Mutating a nanobody against the LTD domain of human prelamin-A/C

Target, the prelamin-A/C LTD domain: SSFSQHARTSGRVAVEEVDEEGKFVRLRNKSNEDQSMGNWQIKRQNGDDPLLTYRFPPKFTLKAGQVVTIWAAGAGATHSPPTDLVWKAQNTWGCGNSLRTALINSTGEEVAMRKLVR

Starting nanobody (VHH): EVQLVESGGGLVQPGRSLTLSCAASGFTDSNSEMGWYRQAPGKQRELVAAIFLSFIIYIDSVRGRFTISRDNAKNSIYLQMNSLRPEDTALYYCARTDLEDDTNEQKIYWGQGTQVTVSS

This is the structural model for those sequences.
Amino acid sequence: SSFSQHARTSGRVAVEEVDEEGKFVRLRNKSNEDQSMGNWQIKRQNGDDPLLTYRFPPKFTLKAGQVVTIWAAGAGATHSPPTDLVWKAQNTWGCGNSLRTALINSTGEEVAMRKLVR
Amino acid sequence: EVQLVESGGGLVQPGRSLTLSCAASGFTDSNSEMGWYRQAPGKQRELVAAIFLSFIIYIDSVRGRFTISRDNAKNSIYLQMNSLRPEDTALYYCARTDLEDDTNEQKIYWGQGTQVTVSS
Repeated sequence: SSFSQHARTSGRVAVEEVDEEGKFVRLRNKSNEDQSMGNWQIKRQNGDDPLLTYRFPPKFTLKAGQVVTIWAAGAGATHSPPTDLVWKAQNTWGCGNSLRTALINSTGEEVAMRKLVR
Repeated sequence: EVQLVESGGGLVQPGRSLTLSCAASGFTDSNSEMGWYRQAPGKQRELVAAIFLSFIIYIDSVRGRFTISRDNAKNSIYLQMNSLRPEDTALYYCARTDLEDDTNEQKIYWGQGTQVTVSS
């Protein structure tokens, strides 16, 4: 069966796409201004599994209108900042029936999320 | 030496409350994620709640009944467990997650666990 999706964005950057096979998470800066994202985090909750956390490099900026894809290591992607970041230590973002991906700013505030449920 | 020490477990009747505590020592960074996990006999260890700065998350089965909190001055986290049910019976672990700077490798430090048993 297909996933239902629910998303919320309070700032400039949205969680635009979450791969159902756990290959990547894609973010988009939907605004006309650049967003500094140094040390921001993505927190992934797959059902009741241990929480997964990816932290952005200290000096990462997502330019107005642009996307960044954060690939799991097992996806076979090439690390090519600023468009493609590879999470070397994590083979998959994981799969399951309830996948919640949240973008957390440097003060710990959840500023975007996307949840896939089936 | 890095240590996480849980306390507050016990045997309680359904509908009662318990407060779990976890004191952390030997860590040099107070801004890490900490959380509570639980493992029932024959089951996988599962997330219960996590806290990172102002970010707090709960699994659905405990939302509204359990509250995680953090006291940075005491380097401690707590889990207030209200309206306990038999299915909450488990060994509860405190966890701290550190991230490797270059790789984002997650290193999870676990406590020894404190037993919570909810039974008539």

The site comprised several target strands and their adjoining loops. In CDR1, nanobody E33 formed a salt bridge with target K43 and a hydrogen bond to target T53. In CDR2, F52 and F55 lay against target K43 and I104, while in CDR3, L99, N104 and Q106 hydrogen-bonded along target T53 to R55. Framework residues Y37 and L47 bonded to the backbone of target L51 and D48, respectively.

Numbering is sequential along each chain rather than by an antibody scheme, and residues belong to the nanobody unless marked as the target's. Nothing was measured experimentally: all structures and effects on binding were computed.

1. With S54K/I57L/D101P, the modelled interface improved over the starting design, the initial reference. In CDR2, K54 gave up the serine's hydrogen bonds to the backbone of target T107 and G108, while L57 kept the packing on target Q45. In CDR3, P101 lost the aspartate's salt bridge with target R55. The contacts did not explain the gain, although proline may have stiffened its loop. This candidate became the reference.

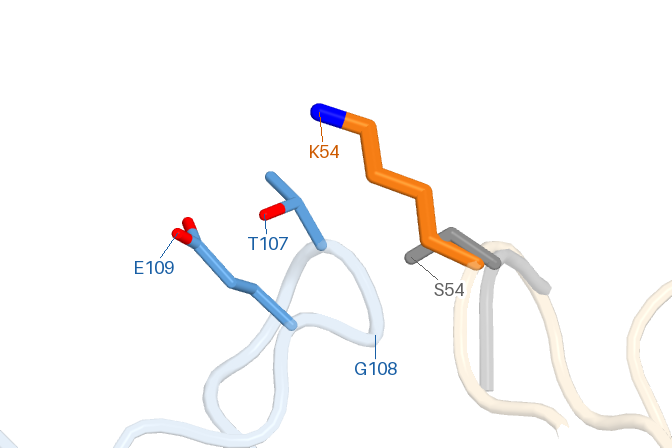
S54K beside target T107, G108 and E109, with the old side chain in gray, the new one in orange and target residues in blue. Dashes in these pictures mark polar contacts in a single prediction; the text counts only contacts that most of the models share.

2. D29F/N31D was expected to enhance affinity slightly. Neither CDR1 position made lasting contact with the target before or after, but the backbone of Y58 gained a hydrogen bond to target Q45, so any benefit was probably indirect. Both mutations were carried forward.

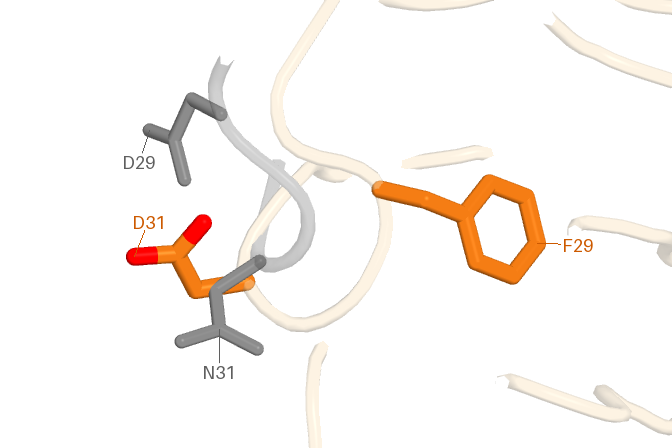
D29F/N31D, with the old binder overlaid on the new pose and no target residue near enough to draw.

3. D31T/S32A/L57V/D98K left the modelled interface about as good as before. The smaller V57 still packed against target Q45 and also met target L51, suggesting that this spot accepted aliphatic side chains of different sizes. The other mutated residues stayed out of contact, and the reference was retained.

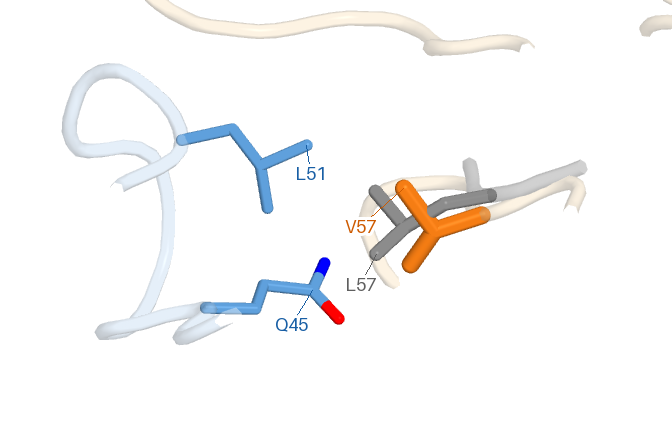
L57V beside target Q45 and L51.

4. A50Y/F52T/D102Y/T103Y was expected to give a much weaker binder. In CDR2, the F52 ring had covered target Q41, K43 and I104, whereas threonine only grazed the lysine. Y50 packed on target L51, Y103 engaged target W87 and K88, and Y102 remained free. These additions apparently could not offset the missing ring and the lost hydrogen bonds from E33 to target T53 and from Y37 to target L51. The candidate was discarded.

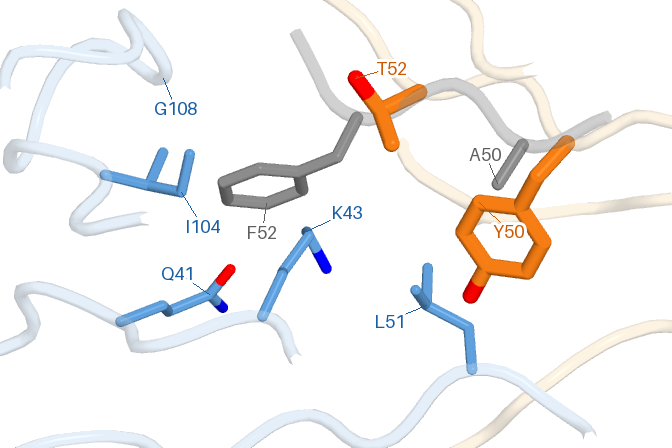
F52T and A50Y among target Q41, K43, L51 and I104.

5. With E33W/F52T/I59Y/Q106I, the modelled interface deteriorated sharply. The mutations removed the charge paired with target K43, the ring over target I104 and the amide bonded to the backbone of target T53, and enlarged the side chain beside target D48. The nanobody could no longer be placed reliably, so its new contacts could not be interpreted. The reference stood.

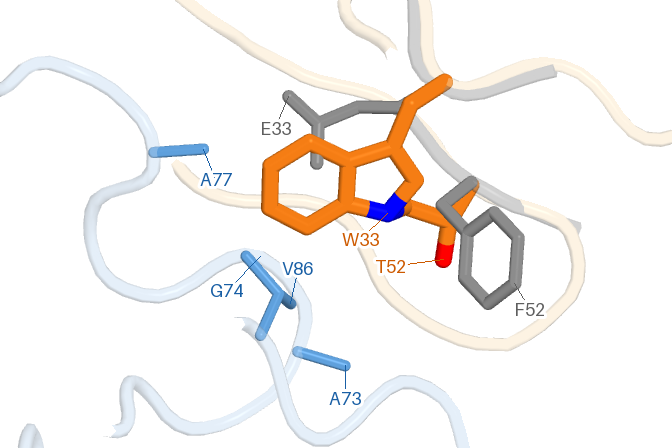
E33W and F52T, with the old binder overlaid on the new pose and target A73, G74, A77 and V86 drawn.

6. A slightly stronger binder was expected from I56T/D98R/E100D/K107T. None of the old side chains had held steady contact, and among the new ones only D100 in CDR3 brushed the target, at R55. In CDR2, however, K54 now packed on target G108 and E109, and F55 on target E110, suggesting an indirect improvement in how that loop was seated. This candidate, in which K54 also formed a salt bridge with target E109, became the reference.

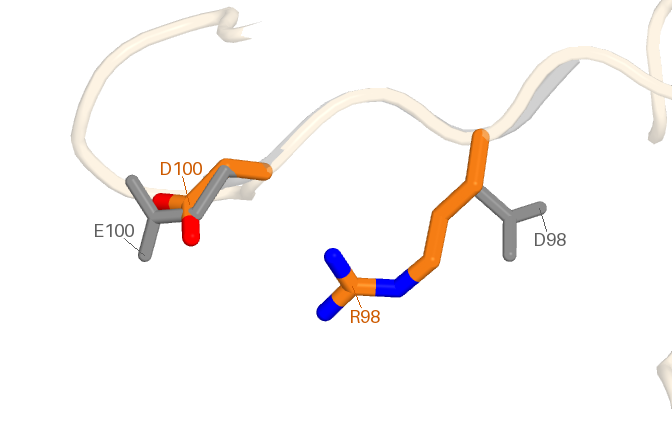
E100D and D98R, with no target residue near enough to draw.

7. Y58T/I59Y was expected to reduce affinity. Where isoleucine had simply packed on target D48, Y59 added a hydrogen bond and reached target G47. However, position 58 lost its backbone hydrogen bond to target Q45, as did L99 to target R55. The local gain in CDR2 seemingly came at the expense of the wider fit, and neither mutation was kept.

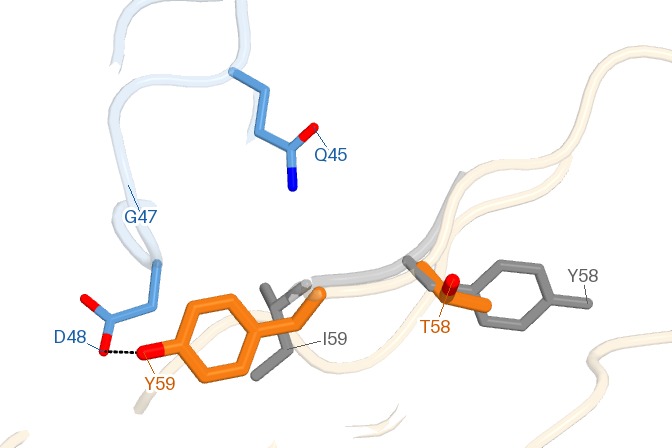
I59Y and Y58T beside target Q45, G47 and D48.

8. The candidate carrying E33Y/L53S/F55W was expected to be a far weaker binder. Y33 hydrogen-bonded to target Q41 but could not replace the salt bridge with target K43, and S53 scarcely reached target T107 and G108, where leucine had packed. The larger W55 added contact with target L51 and a hydrogen bond to target E110, while F52 lost target I104 and Y37 its bond to target L51. Lost charge pairing and crowding were both plausible causes, and the set was dropped.

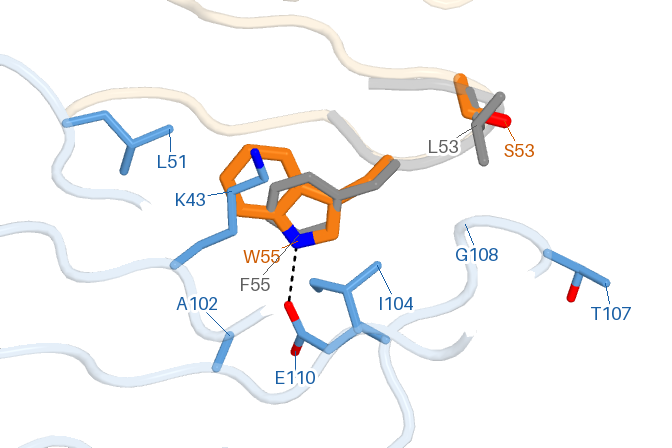
F55W and L53S among target K43, L51, I104, T107, G108 and E110.

9. F52E/L53Y/K54Q/Q106K made the modelled interface deteriorate severely. E52 formed a salt bridge with target K43 but abandoned the hydrophobic target I104. Y53 preserved the leucine's packing, whereas Q54 lost the salt bridge with target E109. In CDR3, K106 bonded to the backbone of target L51 instead of T53, and Y37 and L47 lost their hydrogen bonds to the target loop. The damage could not be assigned to one mutation, and none was retained.

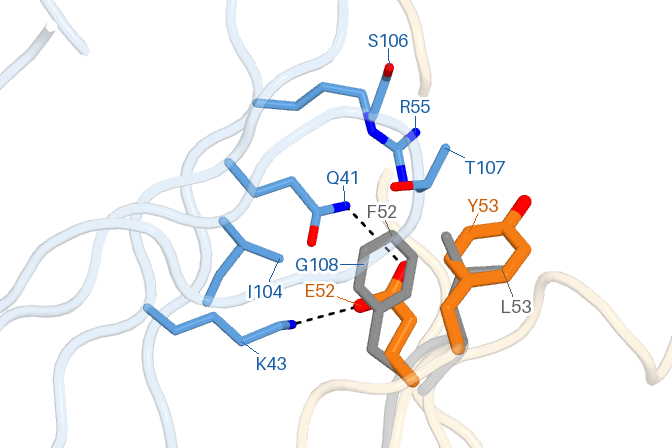
F52E and L53Y among target Q41, K43, I104, T107 and G108.

10. F52W/K54Q/E105K was expected to leave affinity essentially unchanged. W52 covered target Q41, K43 and I104 as phenylalanine had and extended to target G108, consistent with a preference for an aromatic ring here. Q54 traded the salt bridge for a hydrogen bond to the backbone of target T107, and K105 still packed on target A89 despite its reversed charge. The reference stayed in place.

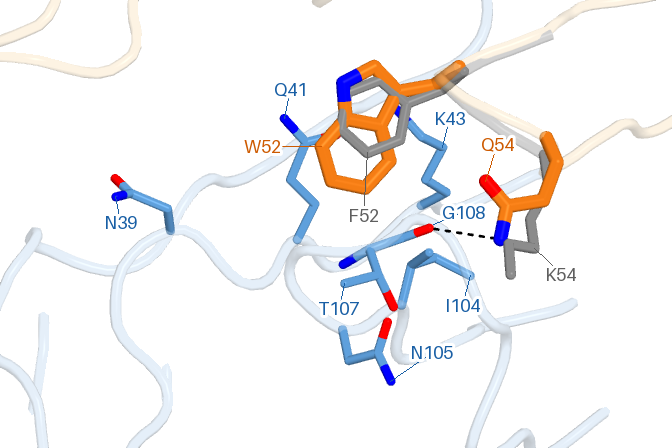
F52W and K54Q among target Q41, K43, I104, T107 and G108.

11. A large reduction in affinity was expected from F52S/F55Y/Q106T/I108W. Y55 reproduced the phenylalanine's contacts, and W108 packed more fully on target P50. Serine at 52, however, lost the packing on target Q41, K43 and I104, and T106 no longer reached target L52 or T53. These shortened side chains were the likeliest causes, and the candidate was set aside.

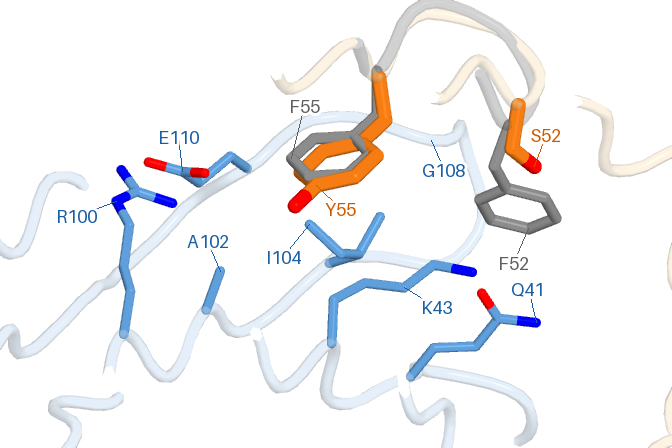
F55Y and F52S among target Q41, K43, I104, G108 and E110.

12. With E33H/K54L/F55H, the modelled interface deteriorated greatly. H33 offered hydrogen bonds to target Q41 and K43 in place of a salt bridge, L54 packed on target T107 and G108 without pairing with target E109, and H55 lost contact with target K43. That lysine thus lacked both its acidic partner and a ring along its side chain, which may explain much of the decline. The mutations were rejected.

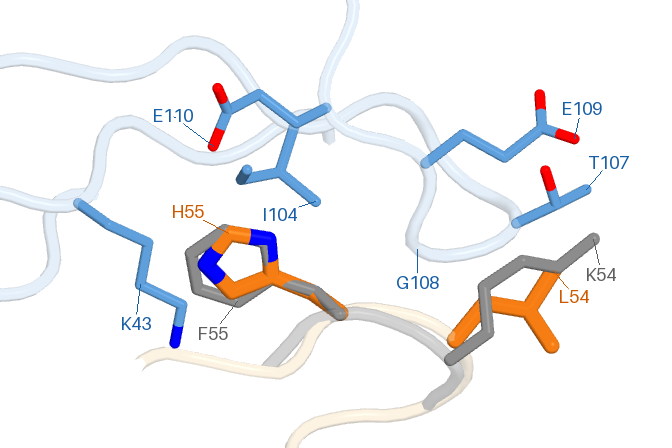
F55H and K54L among target K43, I104 and T107 to E110.

13. K54L/L57V/P101E/D102E was expected to bind about as well as the reference. L54 retained packing on target G108 without the salt bridge to target E109, again suggesting that this pair contributed little. V57 kept the leucine's contacts, E101 only skimmed target R55, as proline had, and E102 made no steady contact. The reference was kept.

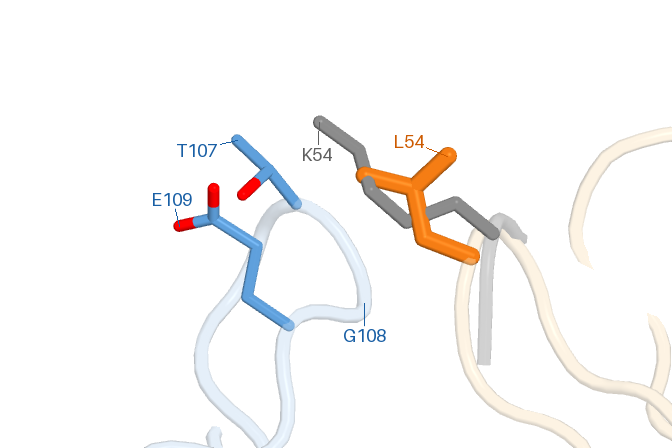
K54L beside target T107, G108 and E109.

14. L53N/F55H/N104V was expected to reduce affinity greatly. More polar residues replaced the leucine on target T107 and G108 and the phenylalanine on target K43 and I104. Valine removed an amide that had bonded to the backbone of target R55 while lying against target Y54 and W87. No dependable binding geometry emerged, so the cause remained unresolved, and the candidate was discarded.

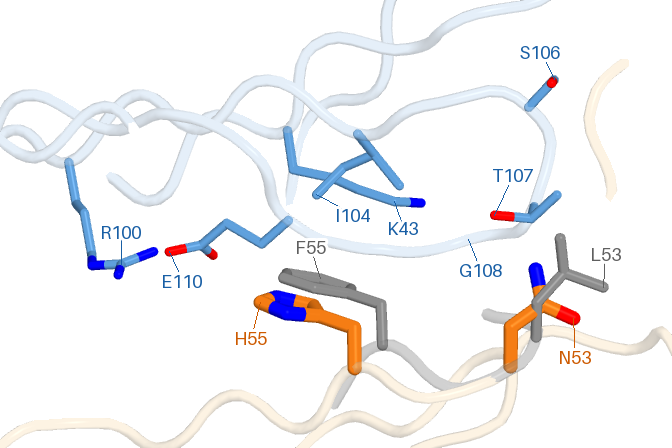
F55H and L53N with target K43, I104, T107, G108 and E110.

15. After S32A/L53I/R98E, the modelled interface neither improved nor deteriorated appreciably. I53 rested on target T107 and G108 as its isomer leucine had. Positions 32 and 98 stayed out of contact, which probably explained why even a charge reversal mattered little. The reference did not change.

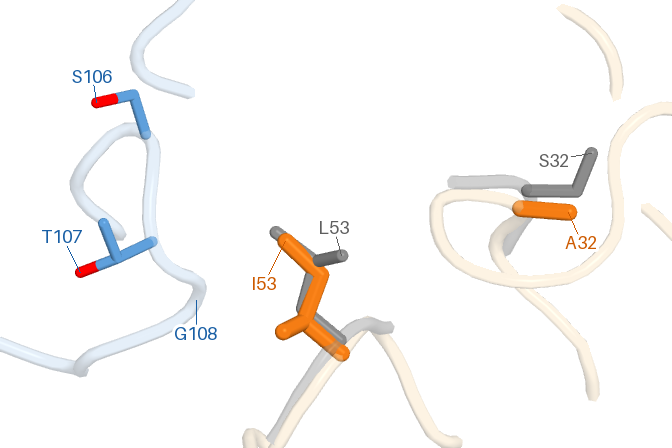
L53I and S32A, with target S106, T107 and G108.

16. No real change in affinity was expected from D31N/S32A/E105K/T107S. Of these positions only 105 met the target, packing on target A89 as either glutamate or lysine. Alanine offers no charged partner, so the aliphatic part of either side chain presumably sufficed. The mutations were not adopted.

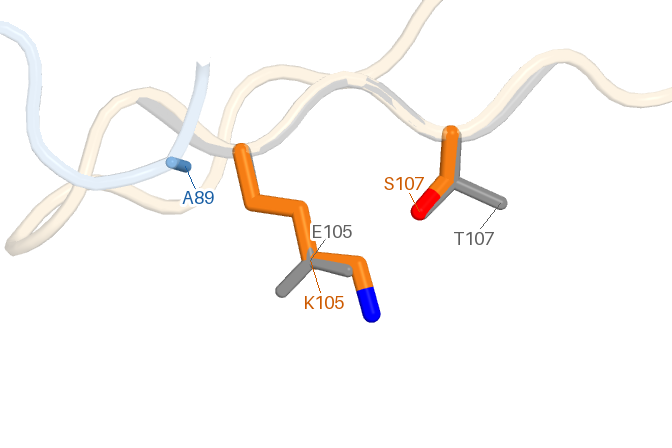
E105K and T107S, with target A89.

17. L53R/R98Y/E105K was expected to be neither a stronger nor a weaker binder. R53 packed on target T107 and G108, its methylene groups perhaps substituting for leucine. Y98 remained free and K105 again lay on target A89, and the reference was retained.

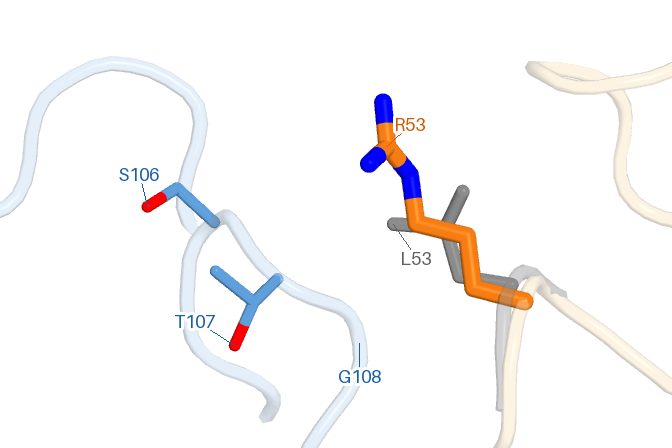
L53R beside target S106, T107 and G108.

18. P101Q/Q106K was expected to produce a much weaker binder. Position 101 stayed marginal to target R55, but K106 left target L52 and T53 to bond with the backbone of target L51. Y37 lost its own bond there and its packing on target P50, just as in candidate 9. Since position 101 had tolerated glutamate, Q106K was the probable cause, perhaps because lysine displaced Y37. Neither mutation was kept.

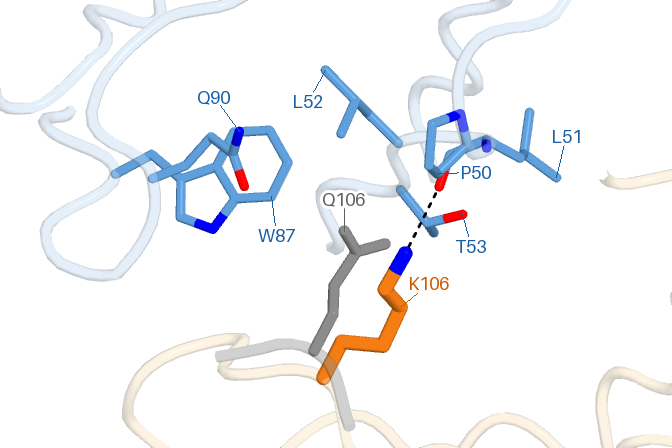
Q106K among target P50, L51, L52, T53, W87 and Q90.

The best design was candidate 6: EVQLVESGGGLVQPGRSLTLSCAASGFTFSDSEMGWYRQAPGKQRELVAAIFLKFTLYIDSVRGRFTISRDNAKNSIYLQMNSLRPEDTALYYCARTRLDPDTNEQTIYWGQGTQVTVSS

It carried D29F/N31D/S54K/I56T/I57L/D98R/E100D/D101P/K107T and was expected to be a far stronger binder than the starting nanobody. These mutations arrived in groups and lay mostly at the edge of the interface or outside it, so none could be credited individually.

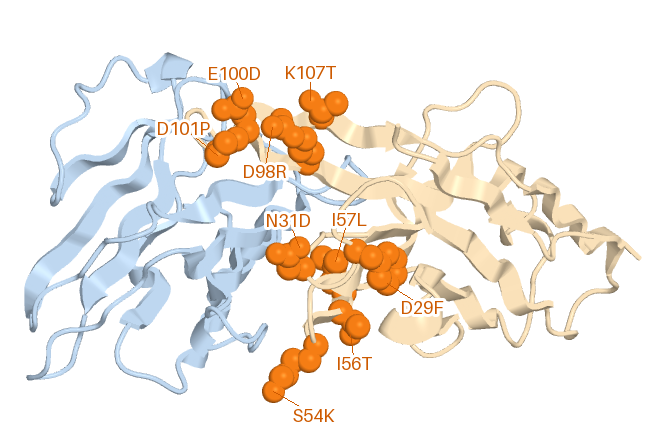
The final complex, with the target in pale blue, the binder in pale orange and side chains that differ from the start as orange spheres.

The predictions favored a binder that surrounded target K43 with an acid and aromatic rings: glutamate at 33, phenylalanine or tryptophan at 52, and phenylalanine at 55, with the rings also covering target I104. They also favored hydrogen bonds to the target backbone from the amides of N104 and Q106, from Y37 and from the main chain of L47. Because every candidate combined mutations, these preferences were inferred from recurring patterns.

There was more latitude at the rim, where position 53 accepted leucine, isoleucine or arginine, 54 lysine, glutamine or leucine, 57 leucine or valine, and 105 either charge. The changes to avoid, according to the predictions, were small or acidic residues at 52, replacement of E33 or Q106, and anything that pulled Y37 away from target L51, even when new contacts appeared elsewhere.